# Designing an antibody Fv against an MmcQ/YjbR family DNA-binding protein

The binder covered a surface of strands, loops and the edge of a helix on an MmcQ/YjbR family DNA-binding protein from a Verrucomicrobiales bacterium. This surface offered acidic side chains, lysines, exposed aromatics and glycine-rich loops. Nothing was tested at the bench, so every structure and binding outcome here is a computed prediction.

Target sequence: MVDSKPVQFIRGTATALPEVEEGSVCNKTAFKAGKKNFLFLGSDGEGYDVKLKLQESLEEAAEFSTGQGESINVGSNGWVDLEFSHDKSLPQPVLVRWIRESYQLLVPRKLHSKLEGN

Starting Fv: VH: EVQLVESGGGLVQPGGSLRLSCAASGFTIRDYYMHWVRQAPGKGLEWVASISIKGGRRSYADSVKGRFTISADTSKNTAYLQMNSLRAEDTAVYYCARLPKYVYRGGRILPQGDYWGQGTLVTVSS VL: DIQMTQSPSSLSASVGDRVTITCRASQSIDDELAWYQQKPGKAPKLLIYSASTLESGVPSRFSGSRSGTDFTLTISSLQPEDFATYYCQQKFDFPRLTFGQGTKVEIK

Here is the predicted structure of the unmutated complex.
């Protein structure tokens, strides 16, 4: 199955981070670095889903949850779930910031030195 | 107050079809994830399907994928579960539910409670 | 899929007993675990969310705790209305939800 444009963007954004490897968790692609998963991406014919961890952007995520055509669940302890049909997405700059934030929260700091070049 | 009322259960032969309804009041289903959860007699709870109207996505348990379709009609504030190709193992009480939605405010996560209907029995038997 | 292994499957207890029920996740789910109570013929009722936080109106004799992937529901002094079946439920793999198989608490 060919990835939709939003899925291609999320995968590309995640794999551009330092030392990222892809694995599988359940029915999803797990992106990890330093043996830590920081992004989970699921996709099927109906749409795609993303799970990532936020701290500084939690208020922003909650605001998207109340006002947009996208489906966002802000869970306990900072985990955020996104669920969209393939024709919907968050703005690309928002996705880049949130994916980078999740990486910074979960991946060991010794890998972070290369983020400044992105 | 929030209420969920399931209807449409009954006796059906294997291979048959049945459509369940979940009429919601006290909130607008467009703004929430809606779920179907079933419980076979004497057994535990099993998630079946979810719908996010804003996100435009539907999700299914592997045991029902391809046979069941979750949908919603926002003008009637009602969710539906269309069940096709029914099997004996689909016999269960079917609940619709609005499970907790957490709101982040002032550094705290505040739940909005869970709500369940009373369930509707589906029996698949020859 | 994330598997939730709940134990015991049933237990018998007397009013006043301390009861503990455990649930193990097949992988890390952080604190994204809820406990539900279900009485015969009724829909489940949320007791605890985020592993350890009591839902509004739930008596303080209920508590939840987490150690890694192991979660515990404790009833400090069992009351007659507590004879029910209890389920853990994870939402880490949202929108997919996984319930434990349940623990039936029966009167001795």
């Amino acid at each position: 199955m060919v990835d939709s444009k939003p899925v291609q963007f999320i995968r590309g954004t995640a794999t551009a981070l330092p030392e990222v490897e892809e694995g599988s968790v359940c029915n999803k692609t797990a992106f990890k670095a330093g043996k830590k998963n920081f992004l989970f991406l699921g996709s099927d014919g109906e749409g795609y889903d993303v799970k990532l961890k936020l701290q500084e952007s939690l208020e922003e995520a909650a605001e998207f949850s109340t006002g947009q055509g996208e489906s966002i669940n802000v869970g306990s302890n900072g985990w955020v779930d996104l669920e969209f049909s393939h024709d919907k997405s968050l703005p690309q700059p928002v996705l880049v910031r949130w994916i980078r934030e999740s990486y910074q929260l979960l991946v060991p700091r010794k890998l972070h030195s290369k983020l400044e070049g992105n | 107050e929030v209420q969920l009322v399931e209807s449409g259960g009954g006796l059906v032969q294997p291979g048959g079809s049945l459509r369940l309804s979940c009429a919601a009041s006290g909130f607008t289903i467009r703004d929430y994830y809606m779920h179907w959860v079933r419980q076979a007699p004497g057994k535990g709870l099993e998630w079946v399907a979810s719908i996010s109207i804003k996100g435009g996505r539907r999700s299914y348990a592997d045991s029902v994928k391809g046979r069941f379709t979750i949908s919603a009609d926002t003008s009637k504030n009602t969710a539906y579960l269309q069940m096709n190709s029914l099997r004996a193992e689909d016999t269960a009480v079917y609940y619709c539910a609005r499970l907790p939605k957490y709101v982040y405010r002032g550094g705290r996560i505040l739940p909005q409670g869970d709500y369940w209907g009373q369930g509707t029995l589906v029996t698949v038997s020859s | 899929d994330i598997q939730m292994t709940q134990s015991p499957s049933s237990l018998s207890a007397s009013v006043g007993d301390r009861v503990t029920i455990t649930c193990r996740a097949s992988q890390s789910i952080d604190d994204e675990l809820a406990w539900y109570q279900q009485k015969p013929g009724k829909a489940p009722k949320l007791l605890i969310y985020s592993a350890s936080t009591l839902e509004s109106g739930v008596p303080s004799r209920f508590s939840g705790s987490r150690s890694g992937t192991d979660f515990t529901l404790t009833i400090s002094s069992l009351q007659p209305e507590d004879f029910a079946t209890y389920y853990c439920q994870q939402k880490f793999d949202f929108p997919r939800l996984t319930f434990g198989q349940g623990t039936k608490v029966e009167i001795k």

Numbering is sequential along each chain and follows no antibody scheme. Binder residues carry VH or VL, and all others belong to the target. At the outset, VH faced acidic residues including D44, E46, D49 and E59, while VL covered K28, F40, K51, K53 and W79. Each variant was built on, and compared with, the best design so far, called the template.

## VH G56->I

In the VH G56->I variant, the predicted interaction with the target was strengthened. Both residues only grazed E46 from CDR-H2, so direct contact explained little. Elsewhere, VH Y33 moved its hydrogen bond from S71 to E83, and VH Y104 gained contact with V74. Replacing a flexible glycine may have steadied the loop. This variant became the template.

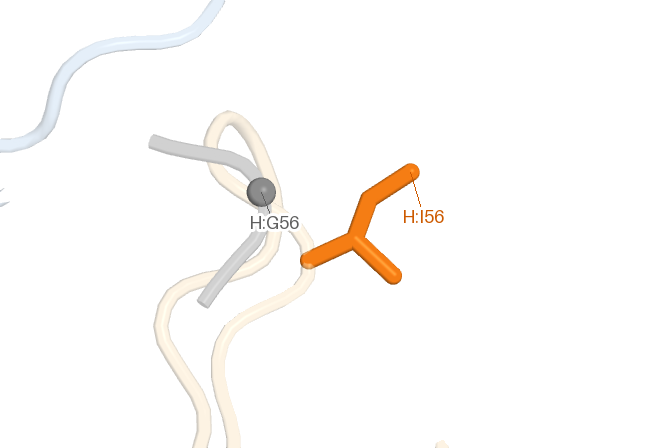
VH G56->I is shown with no target residue near enough to draw, in close-up colours of gray for old side chains, orange for new and blue for the target. These views use one predicted model apiece and draw its polar contacts as dashes; some don't hold up in repeat predictions, and the text doesn't count them.

## VH G55->S, R58->T, K101->Q and VL K91->Y

In terms of predicted binding, VH G55->S, R58->T and K101->Q with VL K91->Y were an improvement over the template. VH G55 had made a backbone hydrogen bond with G69, whereas serine lay against S71 and E83 and hydrogen-bonded to the latter. VH T58 replaced arginine's salt bridge to E46 with a hydrogen bond and kept the backbone bond.

VH Q101 brushed N73, where lysine had held no lasting contact. VL K91 had sat at the fringe of K51, a like charge, while tyrosine rested on S76 and hydrogen-bonded to it. The new hydroxyls plausibly suited this polar surface, but no single swap could be credited. All four were carried forward.

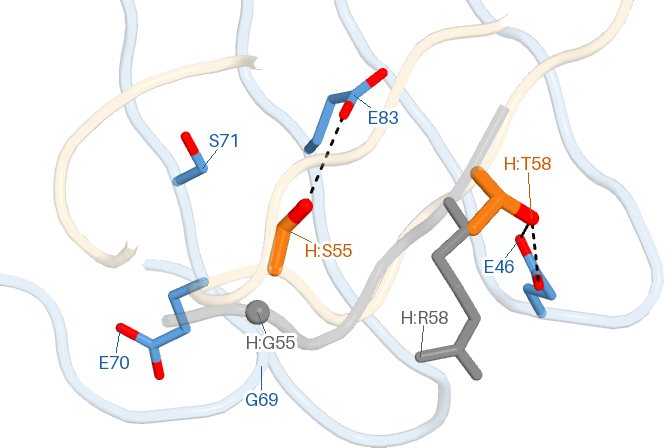
VH G55->S and R58->T are shown with target E46, G69, E70, S71 and E83.

## VH P100->N

The VH P100->N variant was set against the template, and its predicted binding was judged better. Neither residue at this CDR-H3 position held a stable contact with the target, leaving the gain unexplained. Removing proline's ring may have let the loop settle more comfortably. The asparagine was kept.

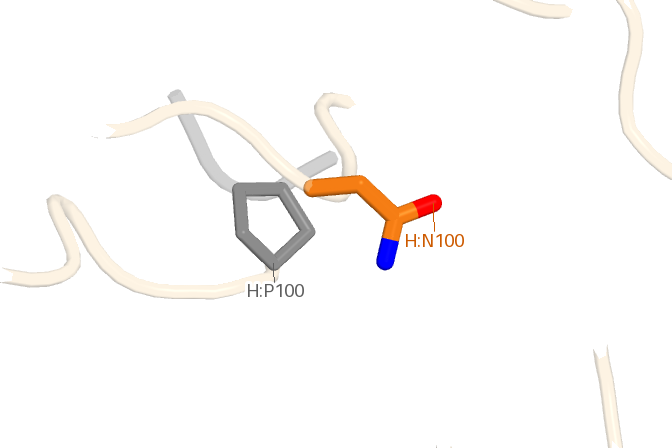
VH P100->N is shown with no target residue within drawing range.

## VL F94->S

Basically, VL F94->S pushed predicted binding upward. By this stage the CDR-L3 phenylalanine only skimmed N73 and D81, and serine just reached D81. Elsewhere, VH K54 gained contact with S71 and VH R57 lost contact with E83. A small polar residue may have suited these polar neighbours better than an underused ring. The swap joined the template.

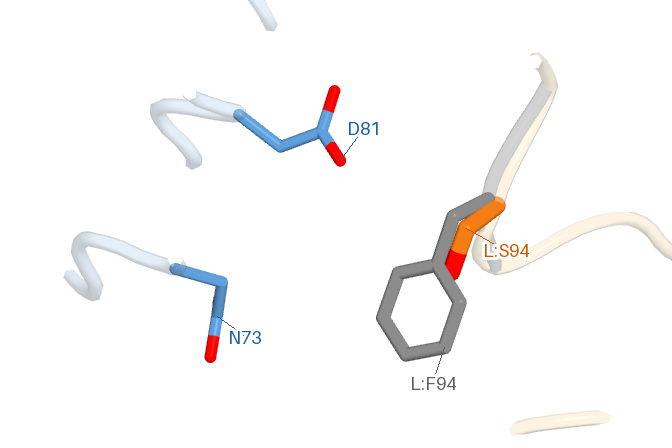
VL F94->S is shown with target N73 and D81.

## VH Y33->H, Y104->V and VL E32->F, Y91->T

With VH Y33->H and Y104->V plus VL E32->F and Y91->T, the modelled interaction was weakened. VH Y33 in CDR-H1 had hydrogen-bonded to N73 and E83, which the shorter histidine scarcely reached. VH V104 kept tyrosine's contacts with L58, E59 and A62 and added V74.

VL F32 lay against F40, K51 and W79 but gave up glutamate's salt bridge to K51. VL T91 lost the hydrogen bond to S76, and the bridge from VL D30 to K53 also disappeared. The added packing apparently did not repay the polar losses, though blame could not be divided. The template stood.

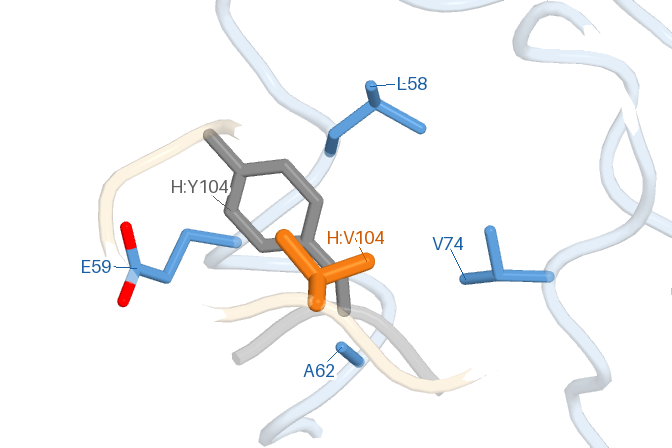
VH Y104->V is shown with target L58, E59, A62 and V74.

## VH S55->T, R57->E, T58->A and Y102->F

For predicted binding, VH S55->T, R57->E, T58->A and Y102->F were a long step backward. The variant could not be placed reliably, so its contacts were unknown. In the template, VH R57 bridged to D44 and D49, VH S55 and T58 hydrogen-bonded to E83 and E46 respectively, and VH Y102 covered G75 and S76. Putting glutamate beside two aspartates was a likely source of repulsion, but that swap was not isolated. None of the four was kept.

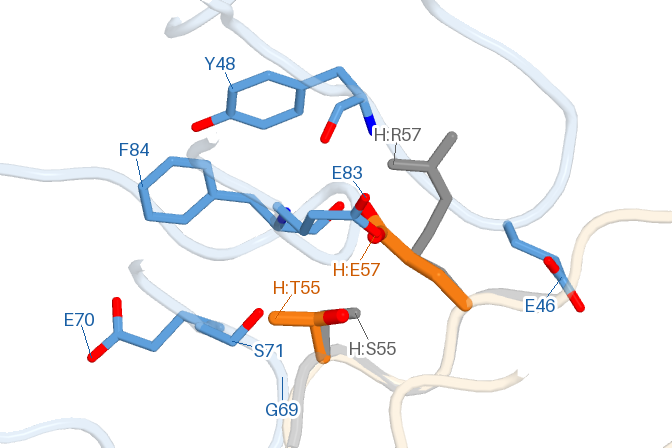
VH R57->E and S55->T are overlaid on the template's pose, with target E46, Y48, G69, E70, S71, E83 and F84.

## VH I56->L, I109->L and VL D30->S, S50->T

When VH I56->L and I109->L with VL D30->S and S50->T were compared with the template, predicted binding was judged far worse. No trustworthy pose emerged. In the template, VH I56 rested on Q68 and G69, VH I109 rested on V74 and S76, and VL S50 hydrogen-bonded to S76. VL D30 bridged to K53 and hydrogen-bonded to N77 and W79. Losing that charge may have mattered, as may the altered shapes of the other three side chains. The template was retained.

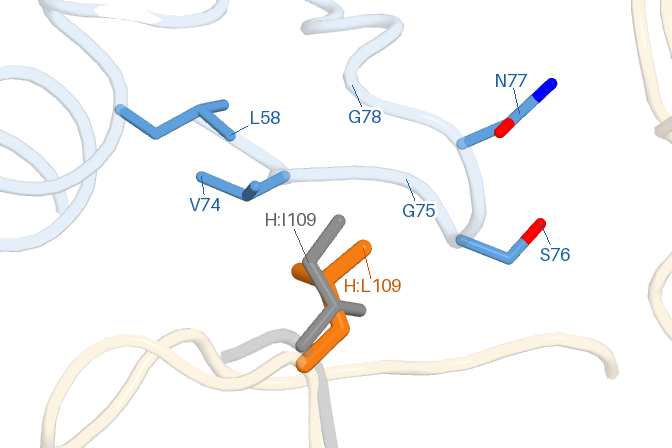
VH I109->L is shown with target L58, V74, G75, S76, N77 and G78.

## VH D114->E

VH D114->E pushed predicted binding downward. Neither acid engaged the target consistently, so the contacts gave no explanation. The extra methylene may have disturbed the base of CDR-H3. Aspartate stayed.

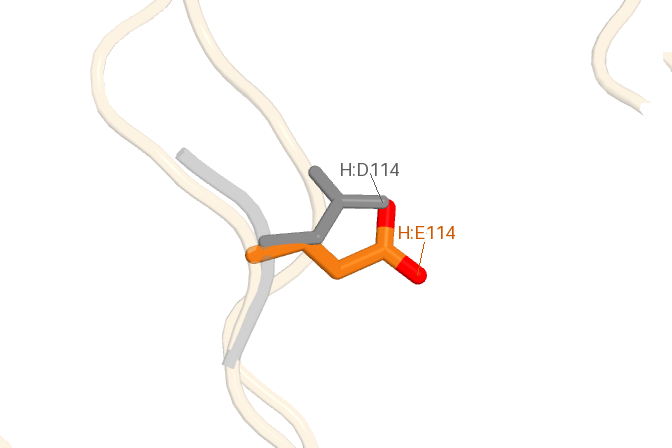
VH D114->E is shown with no target residue close enough to appear.

## VH Q112->D

In the VH Q112->D variant, the predicted interaction was essentially preserved. This CDR-H3 position had no persistent target contact before or after, so the added charge presumably met nothing to attract or repel. The template kept glutamine.

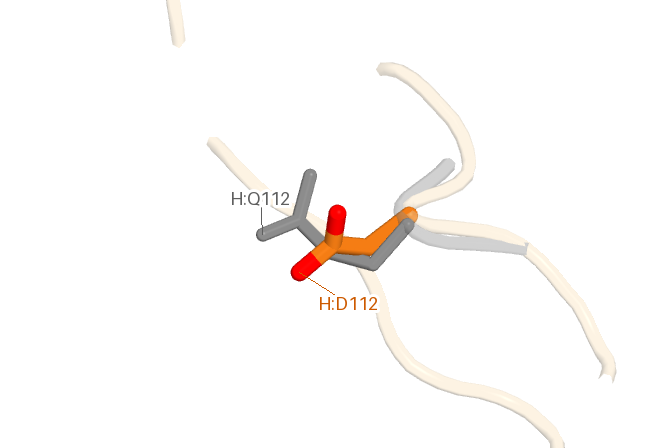
VH Q112->D is shown without target residues, as none lies close enough.

## VH R57->F

In terms of predicted binding, VH R57->F was a large step backward, and the variant had no dependable pose. Arginine had formed salt bridges with D44 and D49, lain along G47 and Y48, and hydrogen-bonded to the Y48 backbone. Phenylalanine offered bulk but neither charge nor hydrogen-bond donors. Together with the earlier glutamate variant, this lone swap suggested that the acidic patch needed a positive partner. Arginine remained.

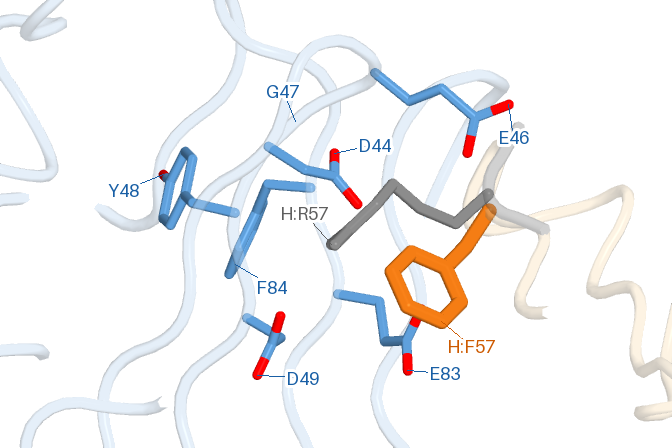
VH R57->F is overlaid on the template's pose, with target D44, E46, G47, Y48, D49, E83 and F84.

## VH I56->N

The VH I56->N variant was weighed against the template, and its predicted binding was judged about equivalent. Asparagine gave up isoleucine's contacts with Q68 and G69 and only grazed E46. That packing therefore seemed dispensable, consistent with the earlier gain having come from removing glycine. The template was unchanged.

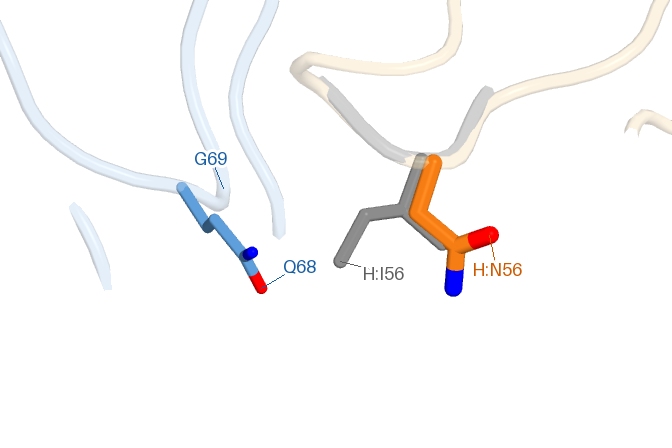
VH I56->N is shown with target Q68 and G69.

## VH Y102->H

Basically, VH Y102->H moved predicted binding downward. Both rings lay on G75 and S76 from CDR-H3. Nearby, VL Y91 stopped packing against S76, while VL E32 gained a hydrogen bond to it. The smaller, more polar ring may have covered this loop less well, though the contacts did not settle the matter. Tyrosine was kept.

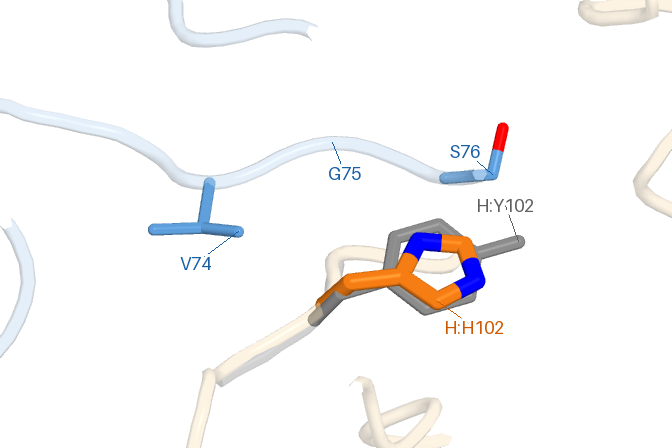
VH Y102->H is shown with target V74, G75 and S76.

## VH I56->V

In the VH I56->V variant, the modelled interaction was roughly preserved. Valine held on to Q68 but not G69, and VH I109 picked up N77. As with asparagine, the position appeared to tolerate a smaller side chain. Isoleucine stayed in the template.

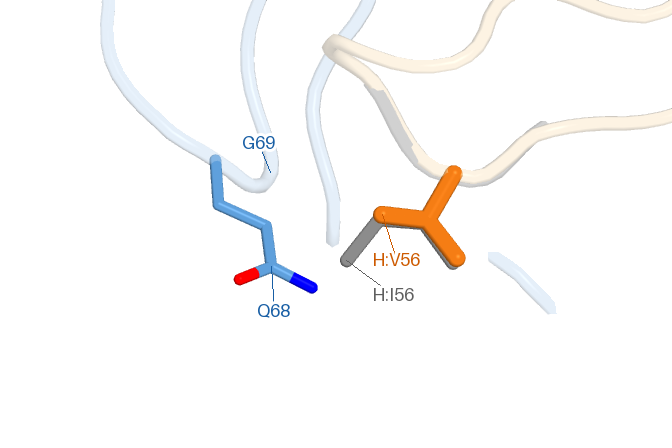
VH I56->V is shown with target Q68 and G69.

## VH R30->S, I56->S and VL F92->Q, P95->S

For predicted binding, VH R30->S and I56->S with VL F92->Q and P95->S fell far behind the template. VH S30 lost arginine's glancing contacts with T66, G67 and Q68. VH S56 left Q68 and G69 for a faint contact with E46, and VH K54 lost its backbone bond with E70.

VL Q92 still touched F40 and W79 and kept the backbone bond to K51, but no longer packed against that lysine. VL S95 hydrogen-bonded to K28, where proline had merely brushed E83. Losing an aromatic ring and a rigid proline from CDR-L3 may have been costly, but these modest contact changes did not pinpoint a cause. The swaps were dropped.

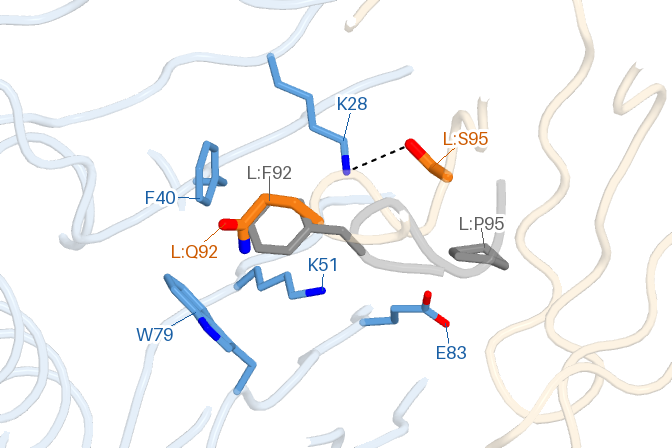
VL F92->Q and P95->S are shown with target K28, F40, K51, W79 and E83.

## The resulting design and what the target wants

The best design was the template reached with VL F94->S, which also carried VH G55->S, G56->I, R58->T, P100->N, K101->Q and VL K91->Y. It was predicted to bind far better than the starting Fv, with a confidently modelled interface.

Final Fv: VH: EVQLVESGGGLVQPGGSLRLSCAASGFTIRDYYMHWVRQAPGKGLEWVASISIKSIRTSYADSVKGRFTISADTSKNTAYLQMNSLRAEDTAVYYCARLNQYVYRGGRILPQGDYWGQGTLVTVSS VL: DIQMTQSPSSLSASVGDRVTITCRASQSIDDELAWYQQKPGKAPKLLIYSASTLESGVPSRFSGSRSGTDFTLTISSLQPEDFATYYCQQYFDSPRLTFGQGTKVEIK

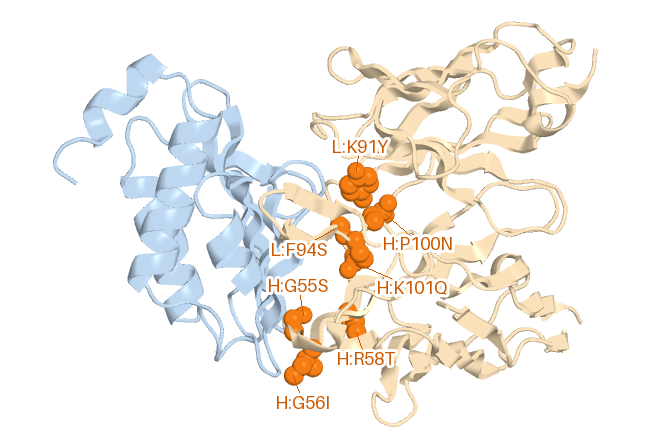
The whole final complex is shown with the target pale blue, the binder pale orange and side chains that differ from the start as orange spheres.

The predictions most clearly favored arginine at VH 57, facing D44 and D49, and tyrosine over histidine at VH 102, covering G75 and S76. Support for other contacts came from grouped swaps or the modelled structure alone. These included hydroxyls at VH Y33 and S55 for E83, VH T58 for E46, and VL S50 and Y91 for S76. Acidic VL D30, E32 and D93 paired with K53, K51 and K28 respectively. VL F92 supplied an aromatic face for F40 and W79, while VH Y104 and I109 covered the helix edge and V74.

At the margins, the predictions favored a small polar residue at VL 94 and accepted isoleucine, valine or asparagine at VH 56. They argued against glycine there, proline at VH 100, glutamate at VH 114 and, above all, losing the positive side chain that met the target's acidic patch.